Nanobody variants against a SnoaL-like domain-containing protein

Target, a SnoaL-like domain-containing protein: MSNNLDIIRSLYKAFAIGDIPAVLAVFSPDMHWTEAEGGPYGGVFIGPDAVLENVFMKLCGEWNGFAAVPREFVADGSTVVALGEYSGSYKATGKSFKAPFAHVWKFEDGKVVSFHQYTDTVVHQRPLQA

Starting nanobody, numbered sequentially along the chain: QVQLQESGGGLVQPGGSLRLSCAASGSLSRFYVVGWYRQAPGKQRELVAAITGDDSTKYADSVKGRFTISRDNAKNTVYLQMNSLKPEDTAVYYCTAVDFREFEYYWGQGTQVTVSS

This is the structural model for those sequences.
Amino acid sequence: MSNNLDIIRSLYKAFAIGDIPAVLAVFSPDMHWTEAEGGPYGGVFIGPDAVLENVFMKLCGEWNGFAAVPREFVADGSTVVALGEYSGSYKATGKSFKAPFAHVWKFEDGKVVSFHQYTDTVVHQRPLQA
Amino acid sequence: QVQLQESGGGLVQPGGSLRLSCAASGSLSRFYVVGWYRQAPGKQRELVAAITGDDSTKYADSVKGRFTISRDNAKNTVYLQMNSLKPEDTAVYYCTAVDFREFEYYWGQGTQVTVSS
Repeated sequence: MSNNLDIIRSLYKAFAIGDIPAVLAVFSPDMHWTEAEGGPYGGVFIGPDAVLENVFMKLCGEWNGFAAVPREFVADGSTVVALGEYSGSYKATGKSFKAPFAHVWKFEDGKVVSFHQYTDTVVHQRPLQA
Repeated sequence: QVQLQESGGGLVQPGGSLRLSCAASGSLSRFYVVGWYRQAPGKQRELVAAITGDDSTKYADSVKGRFTISRDNAKNTVYLQMNSLKPEDTAVYYCTAVDFREFEYYWGQGTQVTVSS
């Protein structure tokens, strides 16, 4: 079992209970976090502080019950892919969604150096419309 | 539950200074991110400044170089030092604490800052 896989399993557990310092601690300072271009937060964010501000704080502020639940992992060398499902409701409209995701995590020296979100951006965007 | 209470707002002339304080009813160290938002009449609420438990800070471009956020966990207080105030800074300022466990923001009731000659 890959050490990188164990790190990623623990990361999702930490996120689920709101232990954000534990999540950020596995990131390299210069890591690249890519949110899917067509999604609500599309873009590339560099480093833990940018991810906190532009992703985690926005999710917390704009969604009720947001969850990213992995169901399966594929690990090969320095890459871990988590496959799972998003769910939540958008605070401003009250509308809910569920969308599949693939998260691609890449490692160097036991630290995350990149994250890439793949998801159904139309489904994720839908609750934002009144 | 945590309660946040702002103080230090008021009327000030352009170029003046104010220091806002935000007292938390519980341990402030429980919240990794605390900060200040503001809302002017007819405008959307916007982030002014935020500070993490690791003392990393972030500022809106419009206030960078003029405002300074700090936190004192021993006093359960967050501060916003506002220098070189402009009429555009007129707003209600809200203290916030971000609860990532409950996926909620806690907000104070707000304090009015008015910059007018």

Every structure here, and every gain, loss or tie in binding, is computed rather than measured.

Variant 1. Think of Y32D as a large downgrade to predicted binding. In the parent, CDR1 residue Tyr32 rests against the target's Ile20, Pro21 and Leu24, while the aspartate version has no reliable placement. A short, charged side chain is probably a poor partner for this nonpolar patch.

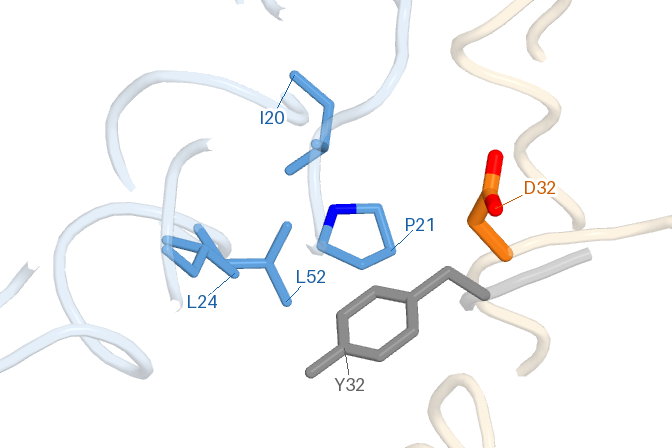
Y32D beside target Ile20, Pro21, Leu24 and Leu52, with the old side chain gray, the new one orange and target residues blue. In every panel, a dashed line is a polar contact in that particular model; a bond that most other predictions lack is treated as absent in the text.

Variant 2. The computed effect of D99F on target engagement is a steep drop from the parent. Asp99, in CDR3, only grazes the target's Cys60, and with phenylalanine the complex cannot be modelled with confidence. So slight a contact does not explain the loss; the aspartate may help shape the loop.

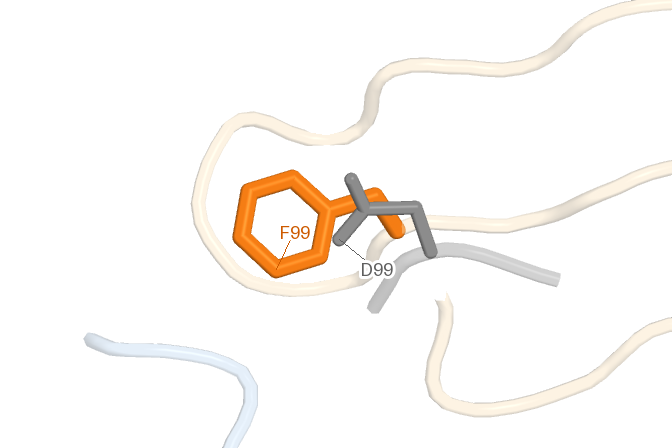
D99F, with no target residue near enough to draw.

Variant 3. F103I seems to diminish predicted affinity sharply. The parent's Phe103, in CDR3, sits against target Phe15, Leu59, Cys60 and Phe66, and no dependable binding mode emerges with isoleucine. Both side chains are hydrophobic, which suggests that this site needs the reach and flat face of the ring.

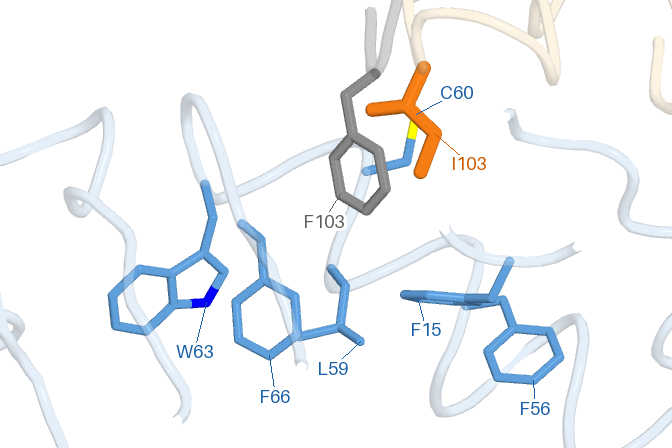
F103I laid onto the parent's pose, with target Phe15, Phe56, Leu59, Cys60, Trp63 and Phe66.

Variant 4. With V33T, affinity for the target is expected to fall steeply. Val33 of CDR1 touches the target's Leu52 and Met57, whereas the threonine version's position is uncertain. Threonine is nearly the same shape as valine, so the likely cost is putting a hydroxyl against two nonpolar side chains.

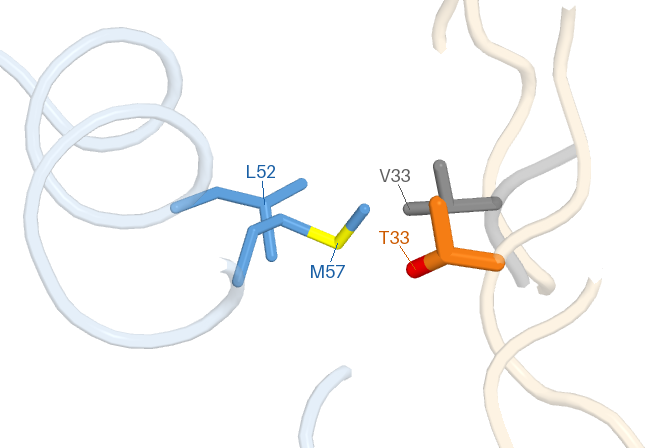
V33T with target Leu52 and Met57.

Variant 5. Introduced into the parent, Y105L produces a large loss in modelled binding. Tyr105, in CDR3, hydrogen-bonds to the backbone of target Met57 and lies against Cys60 and Gly61. The leucine version yields no trustworthy complex. Its shorter, branched side chain may fit this stretch of helix poorly, though the change removes both ring and hydroxyl at once.

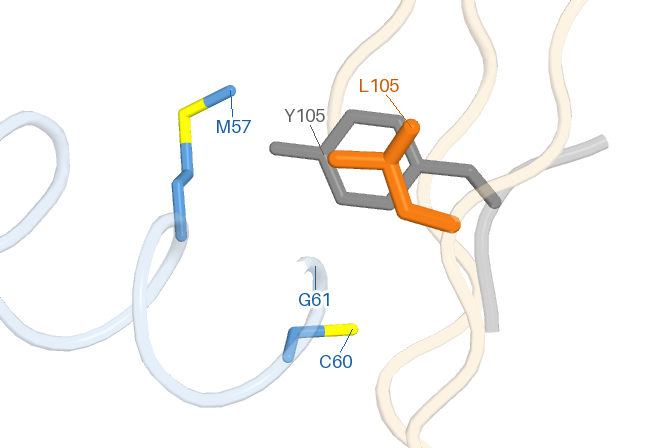
Y105L with target Met57, Cys60 and Gly61.

Variant 6. As for V98F, this binder is predicted to hold the target more loosely than the parent. CDR3 residue Val98 contacts target Cys60, and phenylalanine reaches Met57 as well, but the salt bridge from binder Glu104 to target Lys91 disappears. The larger ring may displace the loop enough to cost more than it adds.

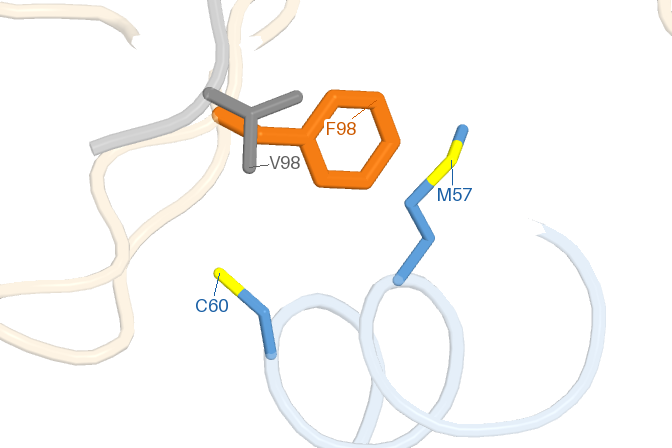
V98F with target Met57 and Cys60.

Variant 7. Think of R101P as a severe setback for predicted binding. Arg101, in CDR3, merely brushes the target's Ile17 and Gly18, yet the proline version finds no convincing pose. Proline restricts the backbone and removes its amide hydrogen, so loop distortion is a likelier cause than the loss of those light contacts.

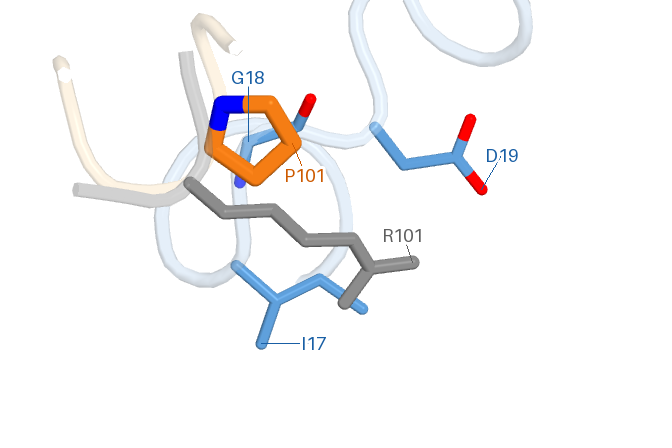
R101P laid onto the parent's pose, with target Ile17, Gly18 and Asp19.

Variant 8. The computed effect of K58R on target engagement is an improvement over the parent. Lys58, in CDR2, lies against target Glu53 and forms a salt bridge with it. Arginine keeps both interactions and also reaches Asp49, while the binder's framework Leu47 gains contacts with Glu53 and Met57. The longer side chain and broad charged tip plausibly suit this acidic patch. K58R is carried forward.

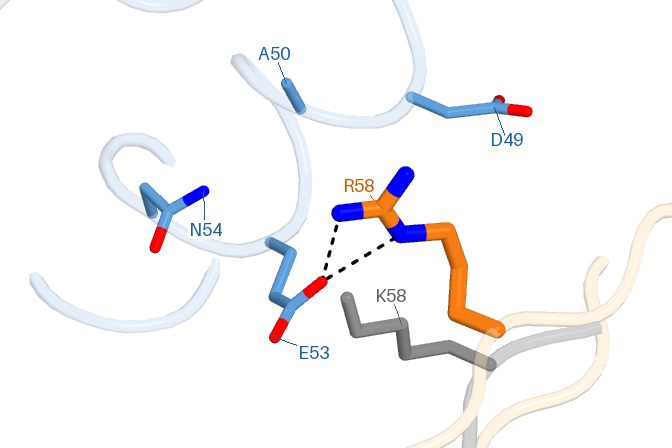
K58R with target Asp49, Ala50, Glu53 and Asn54.

Variant 9. R101Y seems to leave predicted affinity about intact. In the current parent, binder Arg101 contacts target Gly18, and tyrosine contacts Ile17 instead. Tolerance of such a different side chain supports the idea that proline's problem lies in the backbone. The parent keeps arginine.

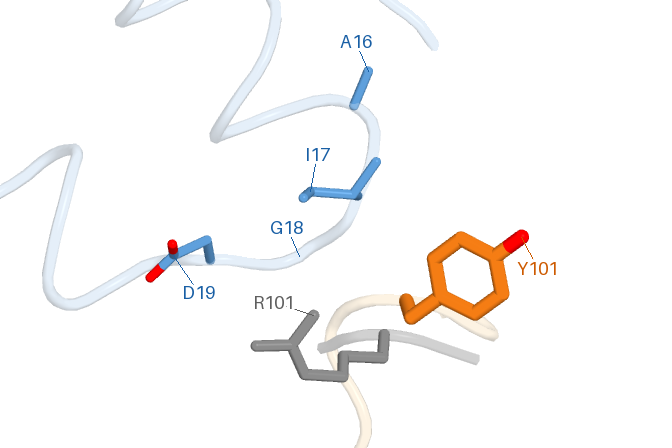
R101Y with target Ala16, Ile17, Gly18 and Asp19.

Variant 10. With Y105N, affinity for the target is expected to decrease greatly. Binder Tyr105 hydrogen-bonds to the Met57 backbone and covers target Met57, Cys60 and Gly61, all of which asparagine only skims. The hydrogen bond from binder Ser56 to target Asp49 also goes. Asparagine is probably too short and polar for this surface.

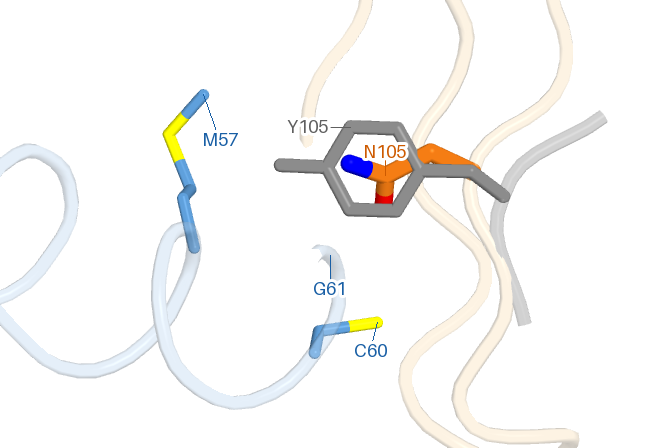
Y105N with target Met57, Cys60 and Gly61.

Variant 11. Introduced into the parent, F100Y produces a heavy loss in modelled binding. Phe100, in CDR3, nestles among target Gly18, Ile20, Leu52, Phe56, Met57 and Cys60, but the tyrosine version cannot be placed reliably. The only addition is a hydroxyl, suggesting a snug nonpolar pocket with no room or partner for it.

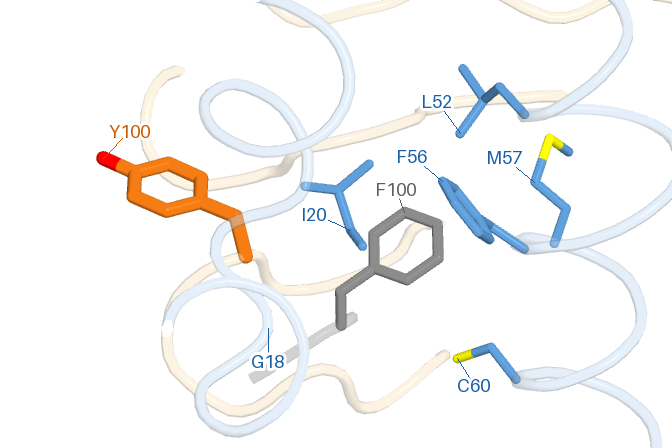
F100Y laid onto the parent's pose, with target Gly18, Ile20, Leu52, Phe56, Met57 and Cys60.

Variant 12. As for F100L, this binder is predicted to hold the target far more loosely. No credible complex replaces the one in which Phe100 fills the target pocket around Ile20, Leu52 and Phe56. Leucine is nonpolar but smaller and branched, so together with the tyrosine result this points to a requirement for shape as well as hydrophobicity.

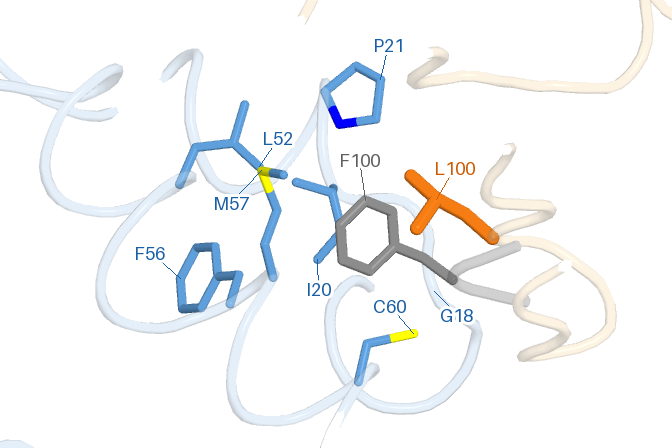
F100L laid onto the parent's pose, with target Gly18, Ile20, Pro21, Leu52, Phe56, Met57 and Cys60.

Variant 13. Think of Y105M as an upgrade to predicted binding. Methionine gives up tyrosine's hydrogen bond and its packing against target Met57 and Cys60, keeping Gly61. Elsewhere, binder Tyr32 gains target Leu52, while binder Leu47 loses Met57 and Ser56 loses its hydrogen bond to Asp49. These contacts do not readily explain the gain. A long, flexible, unbranched side chain may settle against the helix where leucine and asparagine cannot, and the tyrosine hydrogen bond appears dispensable. Y105M joins K58R in the parent.

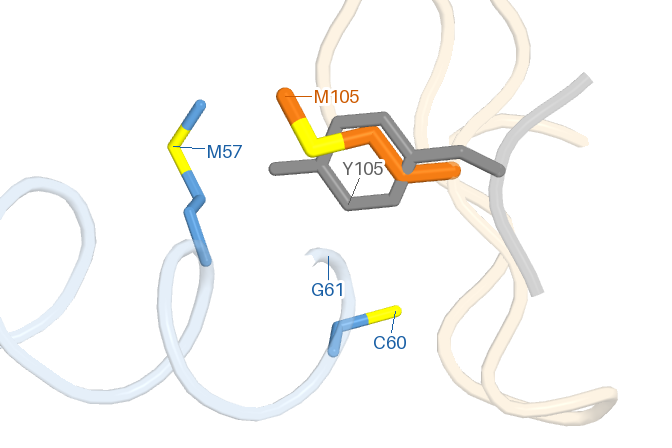
Y105M with target Met57, Cys60 and Gly61.

Variant 14. The computed effect of Y32F on target engagement is negligible. Binder Tyr32 now touches target Pro21 and Leu52, and phenylalanine adds Ile20 and Leu24 without a clear benefit. Set against the aspartate result, this suggests that the ring matters and the hydroxyl does not. Tyrosine stays.

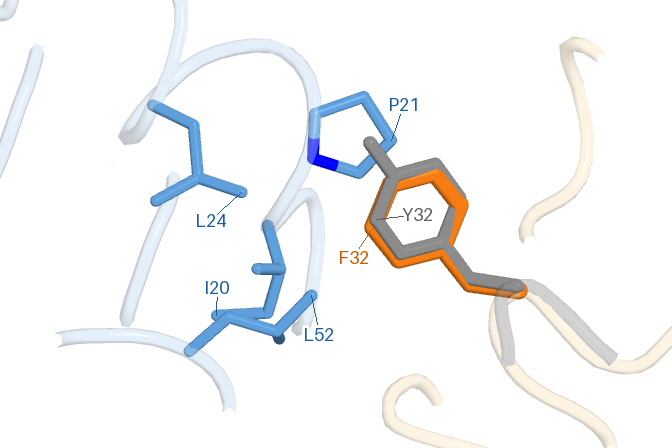
Y32F with target Ile20, Pro21, Leu24 and Leu52.

Variant 15. F100L, now on the parent carrying K58R+Y105M, seems to diminish predicted affinity drastically. Phe100 occupies the same target pocket as before, and the leucine version again lacks a well-defined pose. The gain at position 105 apparently does not relax the need for this ring.

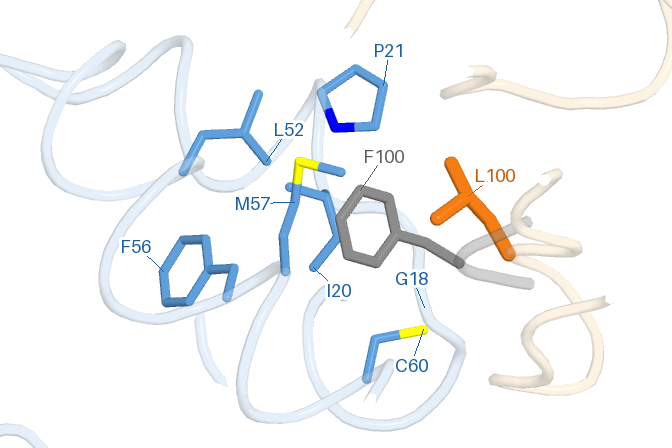
F100L with target Gly18, Ile20, Pro21, Leu52, Phe56, Met57 and Cys60.

Variant 16. With T52I, affinity for the target is expected to increase. The binder's Thr52, in CDR2, hardly reaches the target's Leu52, whereas isoleucine packs against it. Replacing a hydroxyl with a larger nonpolar group probably extends the hydrophobic cover that binder Tyr32, Val33 and Phe100 already give this leucine. T52I is carried forward.

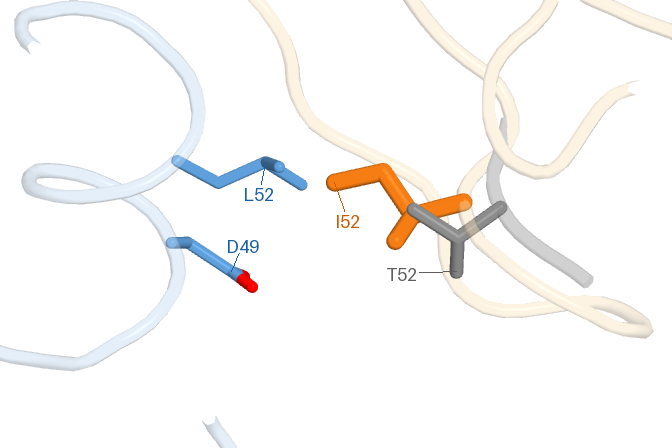
T52I with target Asp49 and Leu52.

Variant 17. Introduced into the parent that now includes T52I, Y32F produces no appreciable change in modelled binding. Binder Tyr32 contacts target Pro21, Leu24 and Leu52; phenylalanine keeps these and adds Ile20. Either ring appears to serve, and tyrosine is retained.

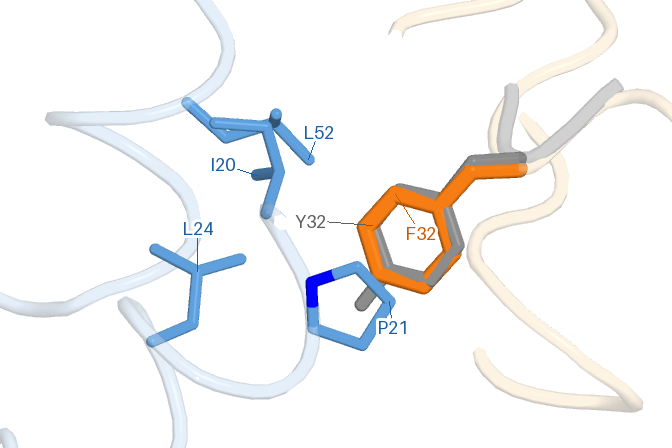
Y32F with target Ile20, Pro21, Leu24 and Leu52.

Variant 18. As for D99Y, this binder is predicted to hold the target much more weakly than the parent. Binder Asp99 has only a glancing contact with target Cys60, and tyrosine makes no consistent contact at all. As with phenylalanine, the contacts do not account for the loss, and a bulky ring here may upset the loop that presents Phe100 and Phe103.

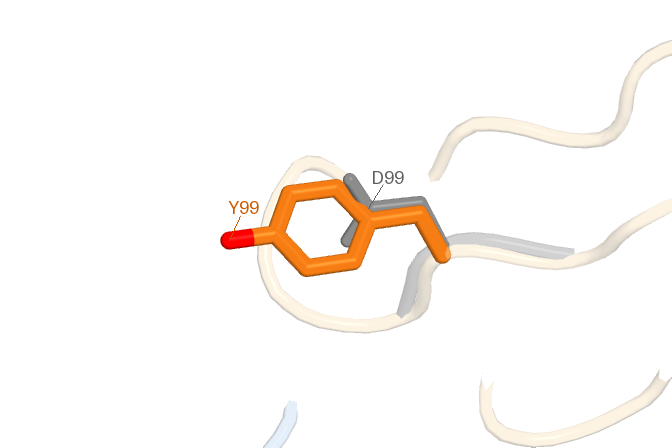
D99Y, with no target residue near enough to draw.

The best design overall carries T52I+K58R+Y105M. It is predicted to bind far better than the starting nanobody, and its interface is modelled with confidence.

Final sequence: QVQLQESGGGLVQPGGSLRLSCAASGSLSRFYVVGWYRQAPGKQRELVAAIIGDDSTRYADSVKGRFTISRDNAKNTVYLQMNSLKPEDTAVYYCTAVDFREFEMYWGQGTQVTVSS

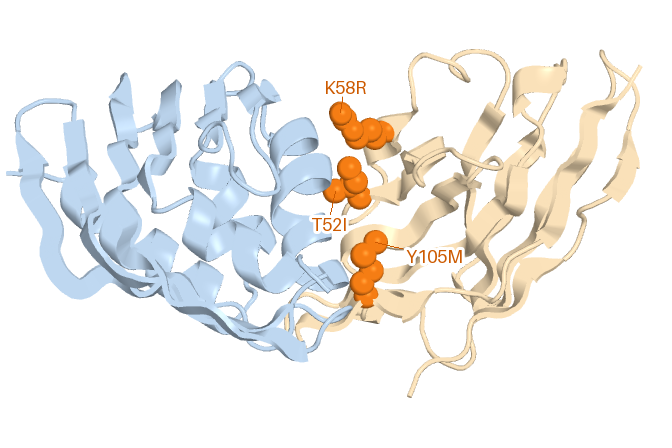
The whole final complex, with the target pale blue, the binder pale orange and the side chains that differ from the start as orange spheres.

The predictions favor a binder that covers this target's largely helical, nonpolar surface with closely fitting side chains. In CDR3, they favor phenylalanine at 100, in the pocket formed by target Gly18, Ile20, Leu52, Phe56, Met57 and Cys60, and at 103, against Leu59, Cys60 and Phe66. Around target Leu52, they favor nonpolar binder residues Val33 and Ile52, plus either aromatic ring tried at 32, which also covers Pro21 and Leu24. Methionine is preferred at binder position 105, over target Cys60 and Gly61.

Charge is favored beside this core. Binder Arg58 pairs with target Glu53 and touches Asp49. Binder Arg101 pairs with Asp19 in the final model, although tyrosine does about as well there in an earlier parent. Framework Tyr37 and Leu47 add contacts with target Met57 and Glu53, respectively, but are untested.

The predictions disfavor aspartate at binder position 32, threonine at 33, tyrosine or leucine at 100, isoleucine at 103, and leucine or asparagine at 105. They also disfavor aromatic bulk at 98 or 99 and proline at 101, so even CDR3 positions with little direct contact need care.